User: The target is the transcriptional antiterminator from Caldibacillus debilis.
Target sequence: MIMRFQELTTRLELLQEQGLINEKVCRVTESVFEELARLVKKDSIEQAEMVFTHLPLALMRIVNGENIDRPDPFILEEMKRSEHFPVAETLVHFIEKLWEKSLPQGEKDFLYIHFINLLNINQGGDELEDCHRGTSGEEGDRRKN
Starting binder: MDERERERRVRLIVALLRAAKQEIRAVKKRLDKKGGGNPRARRFILSYFKRDFLSWVHAVARDYGLEGDERVDYAVEKLLRVFDEQ

Here is the predicted structure of the unmutated complex.
């Protein structure tokens, strides 16, 4: 499954209409999608639905003063070994900047997990040849940097 | 992949599934609180989450080299029951 920004906004509108999330949460979530798309250099993101359902609901838990148990510490240790952990940290800090306050550690831990798995799927298995002109994929050879 | 590494990855996926179950239960609770008895909206939203969850689990299992692993399949089956709870 692949998600573009329009599919995200449609999904968020549904969640908002059902009273599950509010307007601020929608805006933060949309900004995170745009930042992630920029970081992975794609306008469509594979398997994004879980992350972009989890994130707005996590933010609403915070708004509502609700808690969630922290994930098994084993998970966090495994995630910290990922080559994608620094990017996941950057995304969580980006969220905190938009949110204008720290997120509870349990919510941050789950976000690391989701972002790392998403990054693995969208960047794992392909060496990122940072080809700004990647649209010329017909060639089939390695693009420059 | 040796069996120690496979067991580690299975443990990780099972923990992730357990965490997703917590989220689904929280969503159900909020739908019941907000909707007050709109069963069509509730069912539509939950079927949407179920589809996303299954797609995600398959993709993660594939990424971890665990497609077809019986322990993962069993854990998925058990945790999917949360969608069928009234």
């Amino acid at each position: 499954m692949i998600m573009r920004f329009q599919e995200l906004t449609t999904r968020l509108e549904l969640l908002q209409e059902q009273g599950l999330i509010n307007e601020k949460v929608c805006r933060v979530t949309e900004s995170v999608f745009e930042e992630l798309a920029r970081l992975v250099k794609k306008d469509s993101i594979e398997q994004a639905e879980m992350v972009f359902t989890h994130l707005p609901l996590a933010l609403m838990r915070i708004v509502n003063g609700e808690n969630i148990d922290r994930p098994d510490p084993f998970i966090l240790e495994e995630m910290k070994r990922s080559e994608h952990f620094p990017v996941a940290e950057t995304l969580v800090h980006f969220i905190e900047k938009l949110w204008e306050k720290s997120l509870p550690q349990g919510e941050k831990d789950f976000l690391y997990i989701h972002f790392i798995n998403l990054l693995n799927i969208n960047q794992g298995g392909d060496e990122l040849e940072d080809c700004h002109r990647g649209t010329s994929g017909e060639e089939g050879d390695r693009r420059k940097n | 992949m040796d069996e120690r590494e496979r067991e580690r990855r299975v443990r990780l996926i099972v923990a992730l599934l357990r965490a997703a179950k917590q989220e689904i239960r929280a969503v159900k609770k909020r739908l019941d609180k907000k909707g007050g008895g709109n069963p069509r909206a509730r069912r539509f939203i939950l079927s949407y989450f179920k589809r996303d969850f299954l797609s995600w689990v398959h993709a993660v299992a594939r990424d971890y080299g665990l497609e077809g692993d019986e322990r993962v399949d069993y854990a998925v089956e058990k945790l999917l029951r949360v969608f069928d709870e009234q």
Every structure and every effect discussed here comes from computation on modelled interfaces, none from experiment. Round 1 is D52N, in the binder's helix 2. D52 forms a salt bridge with the target's R11 and packs against its E49. Does this change tend to improve or spoil binding?

Advisor: It is predicted to spoil it, so the starting design remains the current lead. N52 still packs against E49, but the salt bridge is gone, and a new H-bond from the binder's Y48 to the target's T53 doesn't seem to compensate. The likely reason is charge: asparagine is neutral and can't form an ion pair with R11.

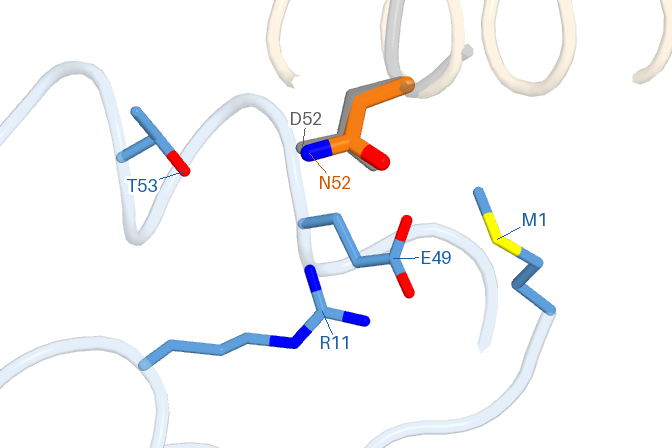
Close-up of D52N with the target's M1, R11, E49 and T53; the old side chain is gray, the new one orange and the target's residues blue. These views use one predicted model apiece and draw its polar contacts as dashes; the discussion ignores those that don't recur across predictions.

User: Round 2 is R8E, in helix 1. R8 packs on the target's F74 and pairs with its E78, though the target's R81, also positive, is close by. In which direction does affinity shift?

Advisor: Downward; affinity is expected to drop, and the lead stands. E8 only grazes F74 and has no salt bridge. Reversing the charge probably replaces attraction to E78 with repulsion, which outweighs any relief near R81.

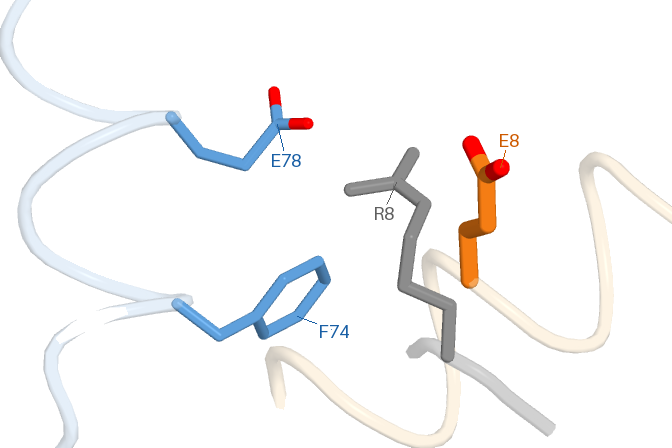
Close-up of R8E with the target's F74 and E78.

User: Round 3 is F49L, in helix 2, where F49 packs on the target's T53. Does the variant gain or lose affinity?

Advisor: It loses affinity, by prediction, and is not kept. L49 hardly reaches T53, while the binder's V27 picks up the target's L57. Leucine is smaller than phenylalanine, so it probably fills this spot less well.

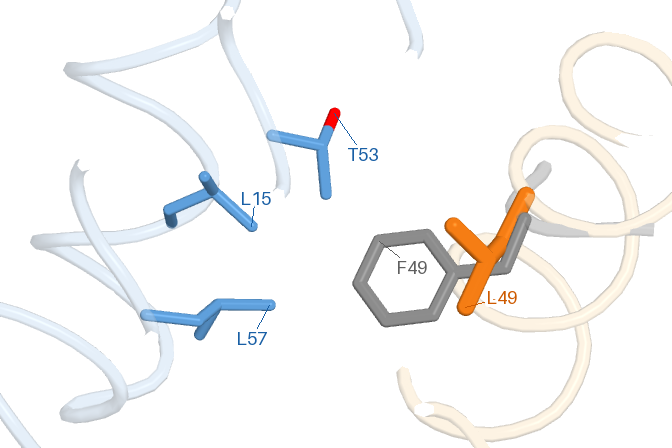
Close-up of F49L with the target's L15, T53 and L57.

User: Round 4 joins three helix 1 changes, R11K/L12Q/L16F. The binder's R11 packs on the target's F74, L12 on F74, I75, E78 and M79, and L16 on I75. Does this variant hold on more tightly?

Advisor: Seemingly not; its modelled grip loosens a great deal, and the lead is unchanged. K11 keeps F74, but Q12 keeps only I75, and F16 leaves I75 for M50, F110 and H114. A polar glutamine is probably a poor match for this largely hydrophobic patch, though the round can't separate the three changes.

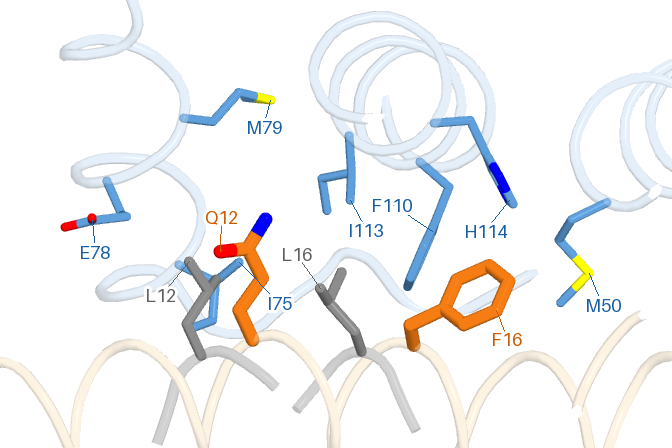
Close-up of L12Q and L16F with the target's M50, I75, E78, M79, F110, I113 and H114.

User: Round 5 is Q22I, in helix 1. Q22 makes only slight contact with the target's I68, D69 and F110. Would this improve or spoil binding?

Advisor: It is predicted to improve it, by a large margin, so I22 is carried into the current lead. I22 packs firmly against all three residues, and the neighboring E23 now reaches F110 and H114. A hydrophobic side chain likely suits I68 and F110 better than a polar amide does.

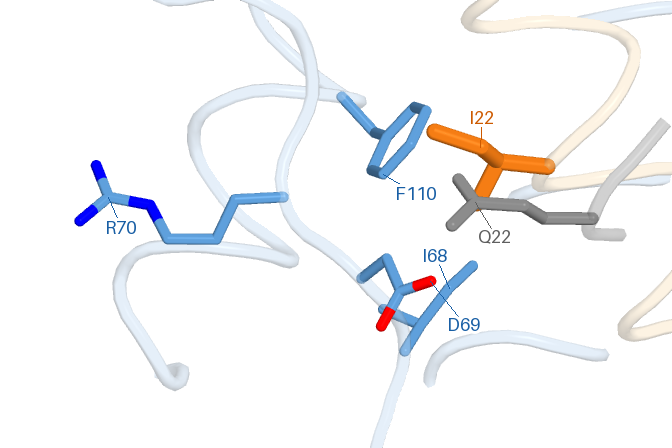
Close-up of Q22I with the target's I68, D69, R70 and F110.

User: Round 6 is L12M/R30K/K33A, all in helix 1. L12 packs on the target's F74, I75, E78 and M79; R30 H-bonds to the backbone of L20; K33 forms a salt bridge with E66. Which way does affinity go?

Advisor: Downward, and far; the predicted loss is large, so the lead stays. M12 keeps only E78, K30 packs on L20 without the H-bond, and A33 has no steady contact. The thinner hydrophobic contact at position 12 may contribute, but no single change can be blamed.

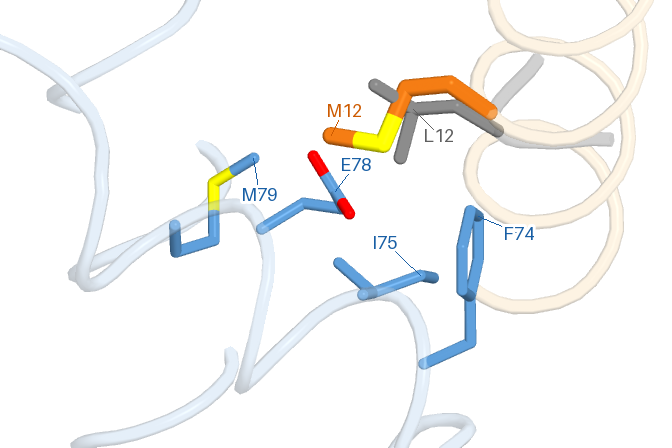
Close-up of L12M with the target's F74, I75, E78 and M79.

User: Round 7 returns to helix 2 with F49M. In the current lead, F49 packs on the target's M50 and T53. Does the variant gain or lose affinity?

Advisor: It gains affinity, by prediction, and M49 joins the lead. M49 keeps T53 but gives up M50, so the contacts alone don't explain the gain. Methionine's flexible, unbranched chain may simply fit better here than a rigid ring or the shorter, branched leucine.

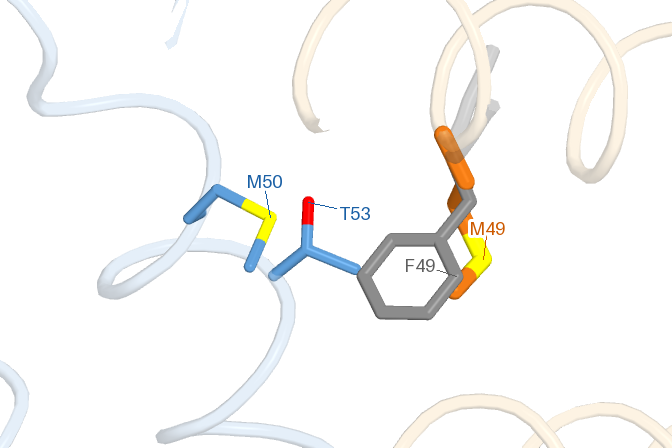
Close-up of F49M with the target's M50 and T53.

User: Round 8 is K33Y, in helix 1. K33 sits only loosely against the target's E66 in this model. Does K33Y hold on more tightly?

Advisor: Seemingly not; its grip is predicted to stay similar, and the lead keeps K33. Y33 has no steady contact with the target. So little touched E66 beforehand that there was probably not much to lose.

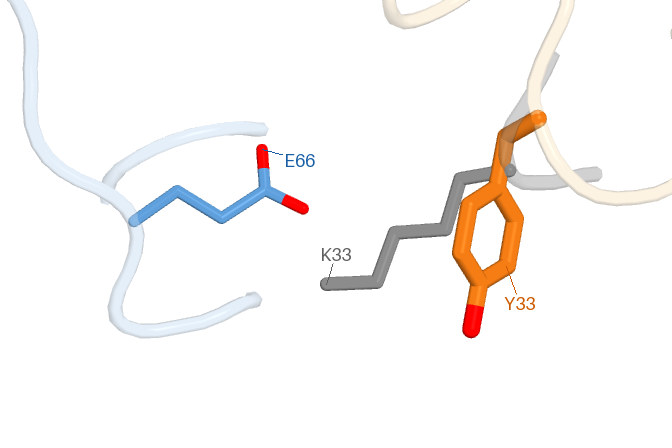
Close-up of K33Y with the target's E66.

User: Round 9 is F44I, in helix 2. F44 packs on the target's L14. Does the change improve or spoil binding?

Advisor: It is predicted to do neither, so F44 stays. I44 touches L14 only lightly, which suggests that this one contact contributes little.

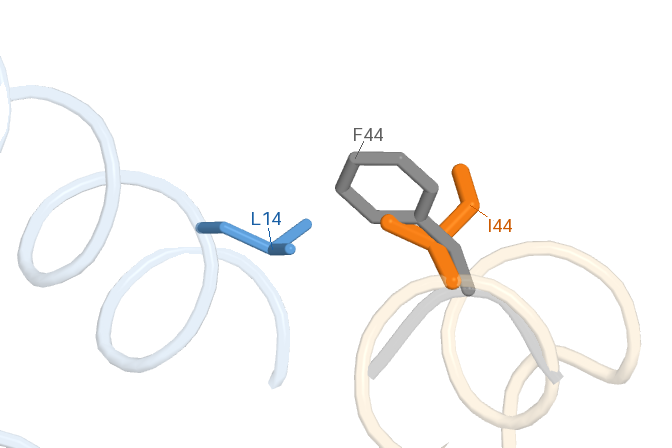
Close-up of F44I with the target's L14.

User: Round 10 is L31R/F44I/I45Q. In helix 1, L31 packs on the target's L20; in helix 2, F44 packs on L14, and I45 on L14 and L15. Where does affinity go?

Advisor: Downward, with a large predicted drop, and the lead is unchanged. R31 finds no steady contact, I44 just brushes Q18, and Q45 turns to L57. The binder's E23, V27 and M49 also lose contacts with H114, L57 and T53. As F44I alone was neutral, suspicion falls on L31R and I45Q, which both put polar groups where hydrophobic ones met leucines, but the two aren't separated.

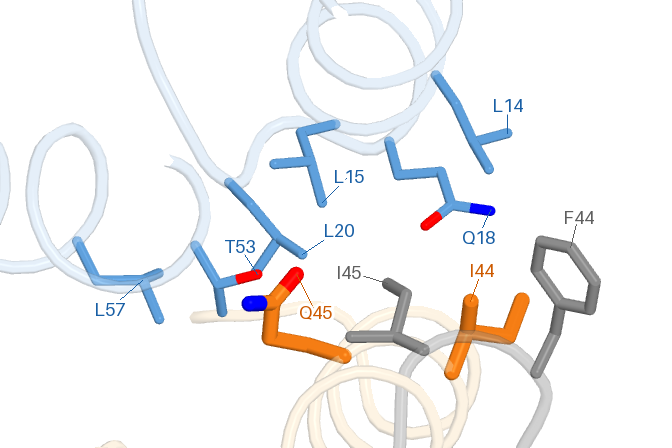
Close-up of I45Q and F44I with the target's L14, L15, Q18, L20, T53 and L57.

User: Round 11 is F44Y, at the same position facing the target's L14. Gain or loss?

Advisor: Neither; the predicted affinity is about unchanged, and the lead keeps F44. Y44 still packs on L14. Tyrosine is another aromatic ring of similar size, so a small effect is plausible.

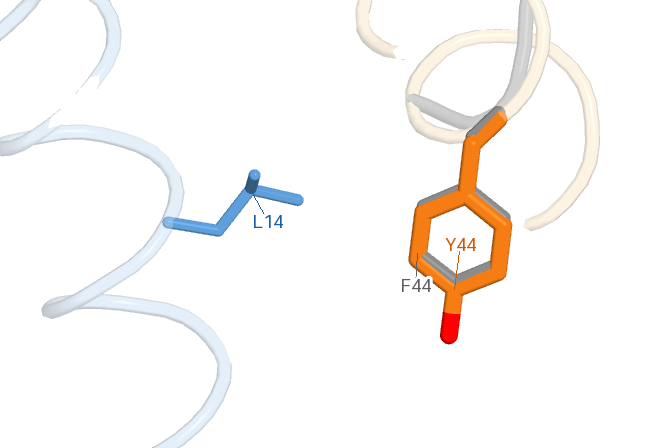
Close-up of F44Y with the target's L14.

User: Round 12 is L12I/A15W/L16I, all in helix 1. L12 packs on the target's F74, I75, E78 and M79, while A15 and L16 both pack on I75. Does this trio hold on more tightly?

Advisor: Seemingly not; the modelled grip loosens, and the lead stands. W15 gains P71, I75, F110 and I113, but I12 keeps only I75 and E78, I16 moves to I113, and I22 loses I68, D69 and F110. The bulky tryptophan may be crowding its neighbors, though the three changes came together.

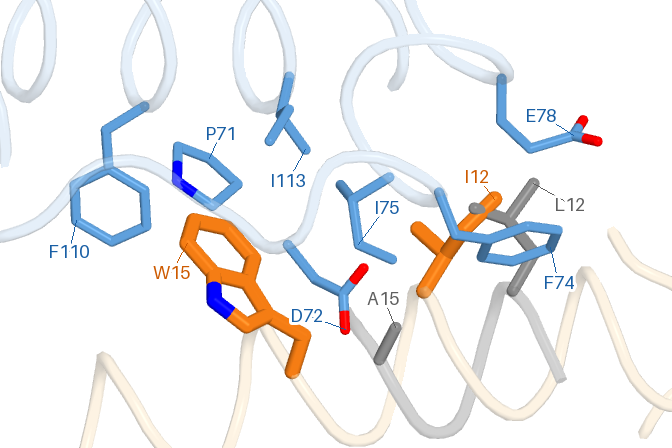
Close-up of A15W and L12I with the target's P71, D72, F74, I75, E78, F110 and I113.

User: Round 13 is N38D/F44R/V76A. N38, in a loop, lightly touches the target's Q18; F44, in helix 2, packs on L14; V76, in helix 3, has no steady contact. Improve or spoil?

Advisor: The set is predicted to improve binding, and all three changes enter the current lead. Yet the contacts hardly differ: D38 still only brushes Q18, R44 still packs on L14, and A76 touches nothing. They don't explain the gain, and no one change can be credited.

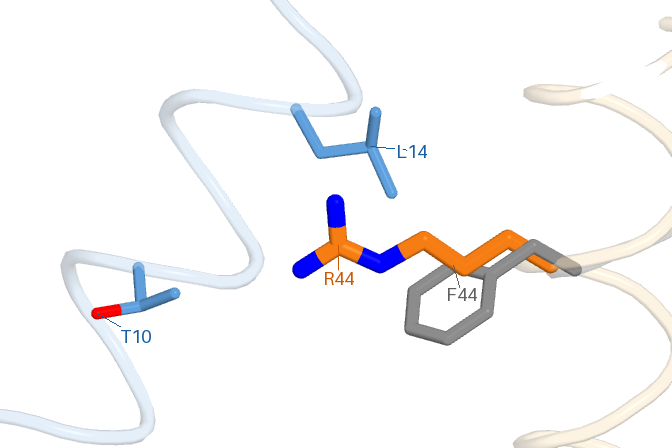
Close-up of F44R with the target's T10 and L14.

User: Round 14 is K33R, in helix 1. K33 forms a salt bridge with the target's E66 in this lead. Which direction?

Advisor: Neither; affinity is expected to stay about the same, so K33 remains. R33 forms the same salt bridge, as one positive side chain replaces another.

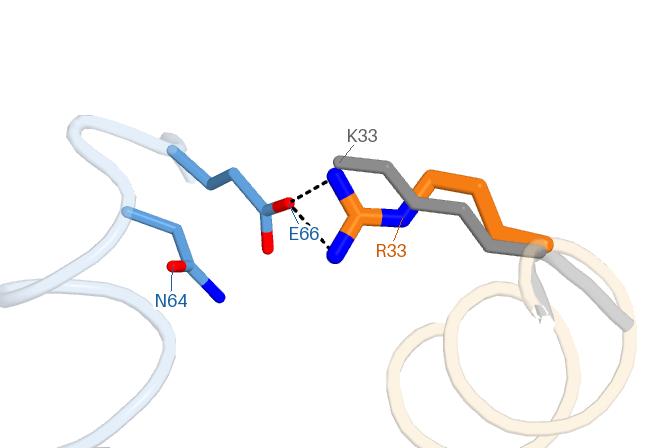
Close-up of K33R with the target's N64 and E66.

User: Round 15 is R9F, in helix 1, where R9 has no steady contact with the target. Does it gain or lose affinity?

Advisor: Neither, by prediction; R9 stays in the lead. F9 doesn't contact the target either, which probably explains the flat result.

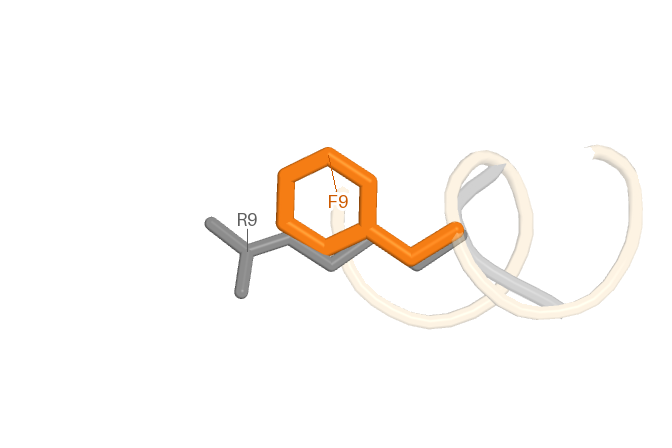
Close-up of R9F, with no target residue close enough to be drawn.

User: Round 16 is R4Y/D52N/H58E. R4, in helix 1, and H58, in helix 2, have no steady contact; D52 packs on the target's M1 and E49 and pairs with R11. Is the hold tighter?

Advisor: Seemingly not; the predicted grip loosens greatly, and the lead is kept. N52 has an H-bond to R11 in place of the salt bridge, and still packs on E49. The whole binder also shifts: L12 loses F74 and E78, and L16 trades I75 for I113 and H114. Losing the charge at 52 probably hurts, as D52N did alone, but the shares of R4Y and H58E are unknown.

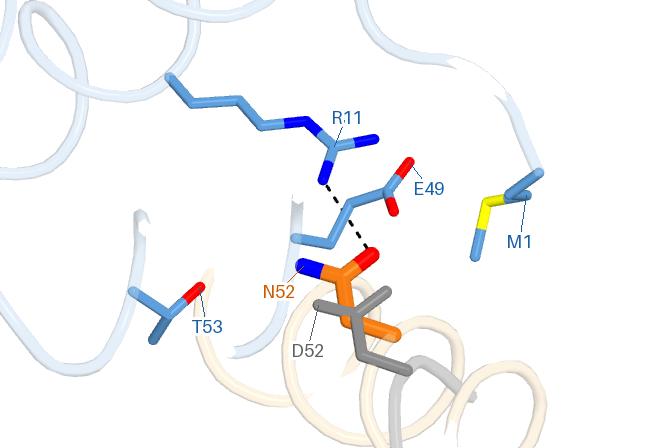
Close-up of D52N, from the combined round, with the target's M1, R11, E49 and T53.

User: Round 17 is A19S/Y48M/R62E. A19, in helix 1, lies lightly against the target's P71, I75, F110 and I113; Y48, in helix 2, packs on R11; R62, also in helix 2, has no steady contact. Improve or spoil?

Advisor: It is predicted to spoil binding badly, so the lead stands. S19 packs on F110 and M48 still packs on R11, while E62 touches nothing. Elsewhere, R30 loses its H-bond to L20 and K33 its salt bridge with E66. The direct contacts don't explain so large a drop, and the changes can't be told apart.

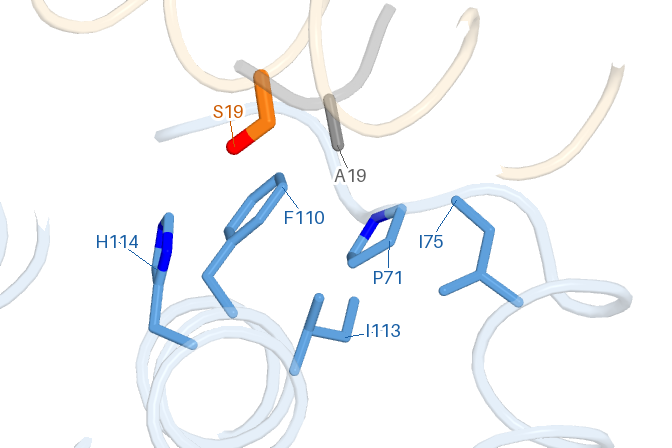
Close-up of A19S with the target's P71, I75, F110, I113 and H114.

User: Which design is best overall, and what does this target want from a binder?

Advisor: The best is the round 13 design, which carries Q22I, F49M and N38D/F44R/V76A and is predicted to bind far better than the start.
Final design: MDERERERRVRLIVALLRAAKIEIRAVKKRLDKKGGGDPRARRRILSYMKRDFLSWVHAVARDYGLEGDERVDYAAEKLLRVFDEQ

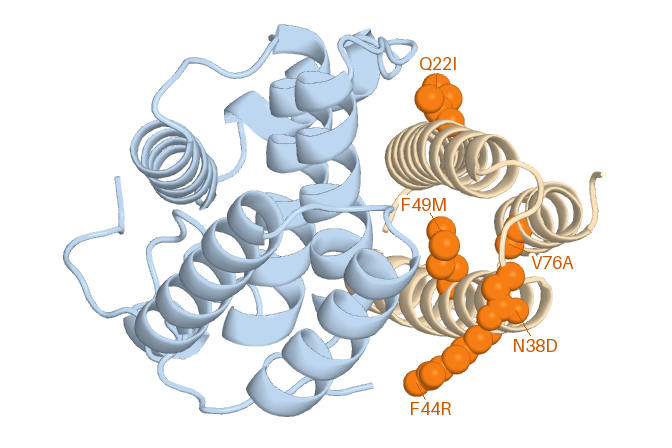
The whole final complex, with the target pale blue, the binder pale orange and the side chains that differ from the start as orange spheres.

The predictions favor a hydrophobic stripe along helix 1. I22 against I68 and F110 is the clearest single gain. Leucines at 12 and 16 meet I75, and L12 also meets F74; every replacement tried at either was worse, though always in combination. Small alanines at 15 and 19 look sensible too, on the same uncertain footing.

Charge should be matched around this stripe. Position 8 wants a positive side chain facing E78, and position 52 a negative one facing R11; neutralizing 52 is predicted to hurt even alone. R30, which H-bonds to the backbone of L20, is probably worth keeping, though it was tested only alongside other changes.

On helix 2, position 49 favors methionine over phenylalanine, while leucine fell short of phenylalanine. Leucine at 31 and isoleucine at 45 suit the target's leucines, and polar replacements there are best avoided, though those two were only tested together.

Some positions are forgiving. Position 44 accepts phenylalanine, isoleucine or tyrosine about equally, and arginine appears in the best design. Position 33 tolerates lysine, arginine or tyrosine, and position 9 seems free to vary. What to avoid, then, is polarity in the hydrophobic stripe, lost or reversed charge at 8 and 52, and bulk at 15 that may push I22 out of place.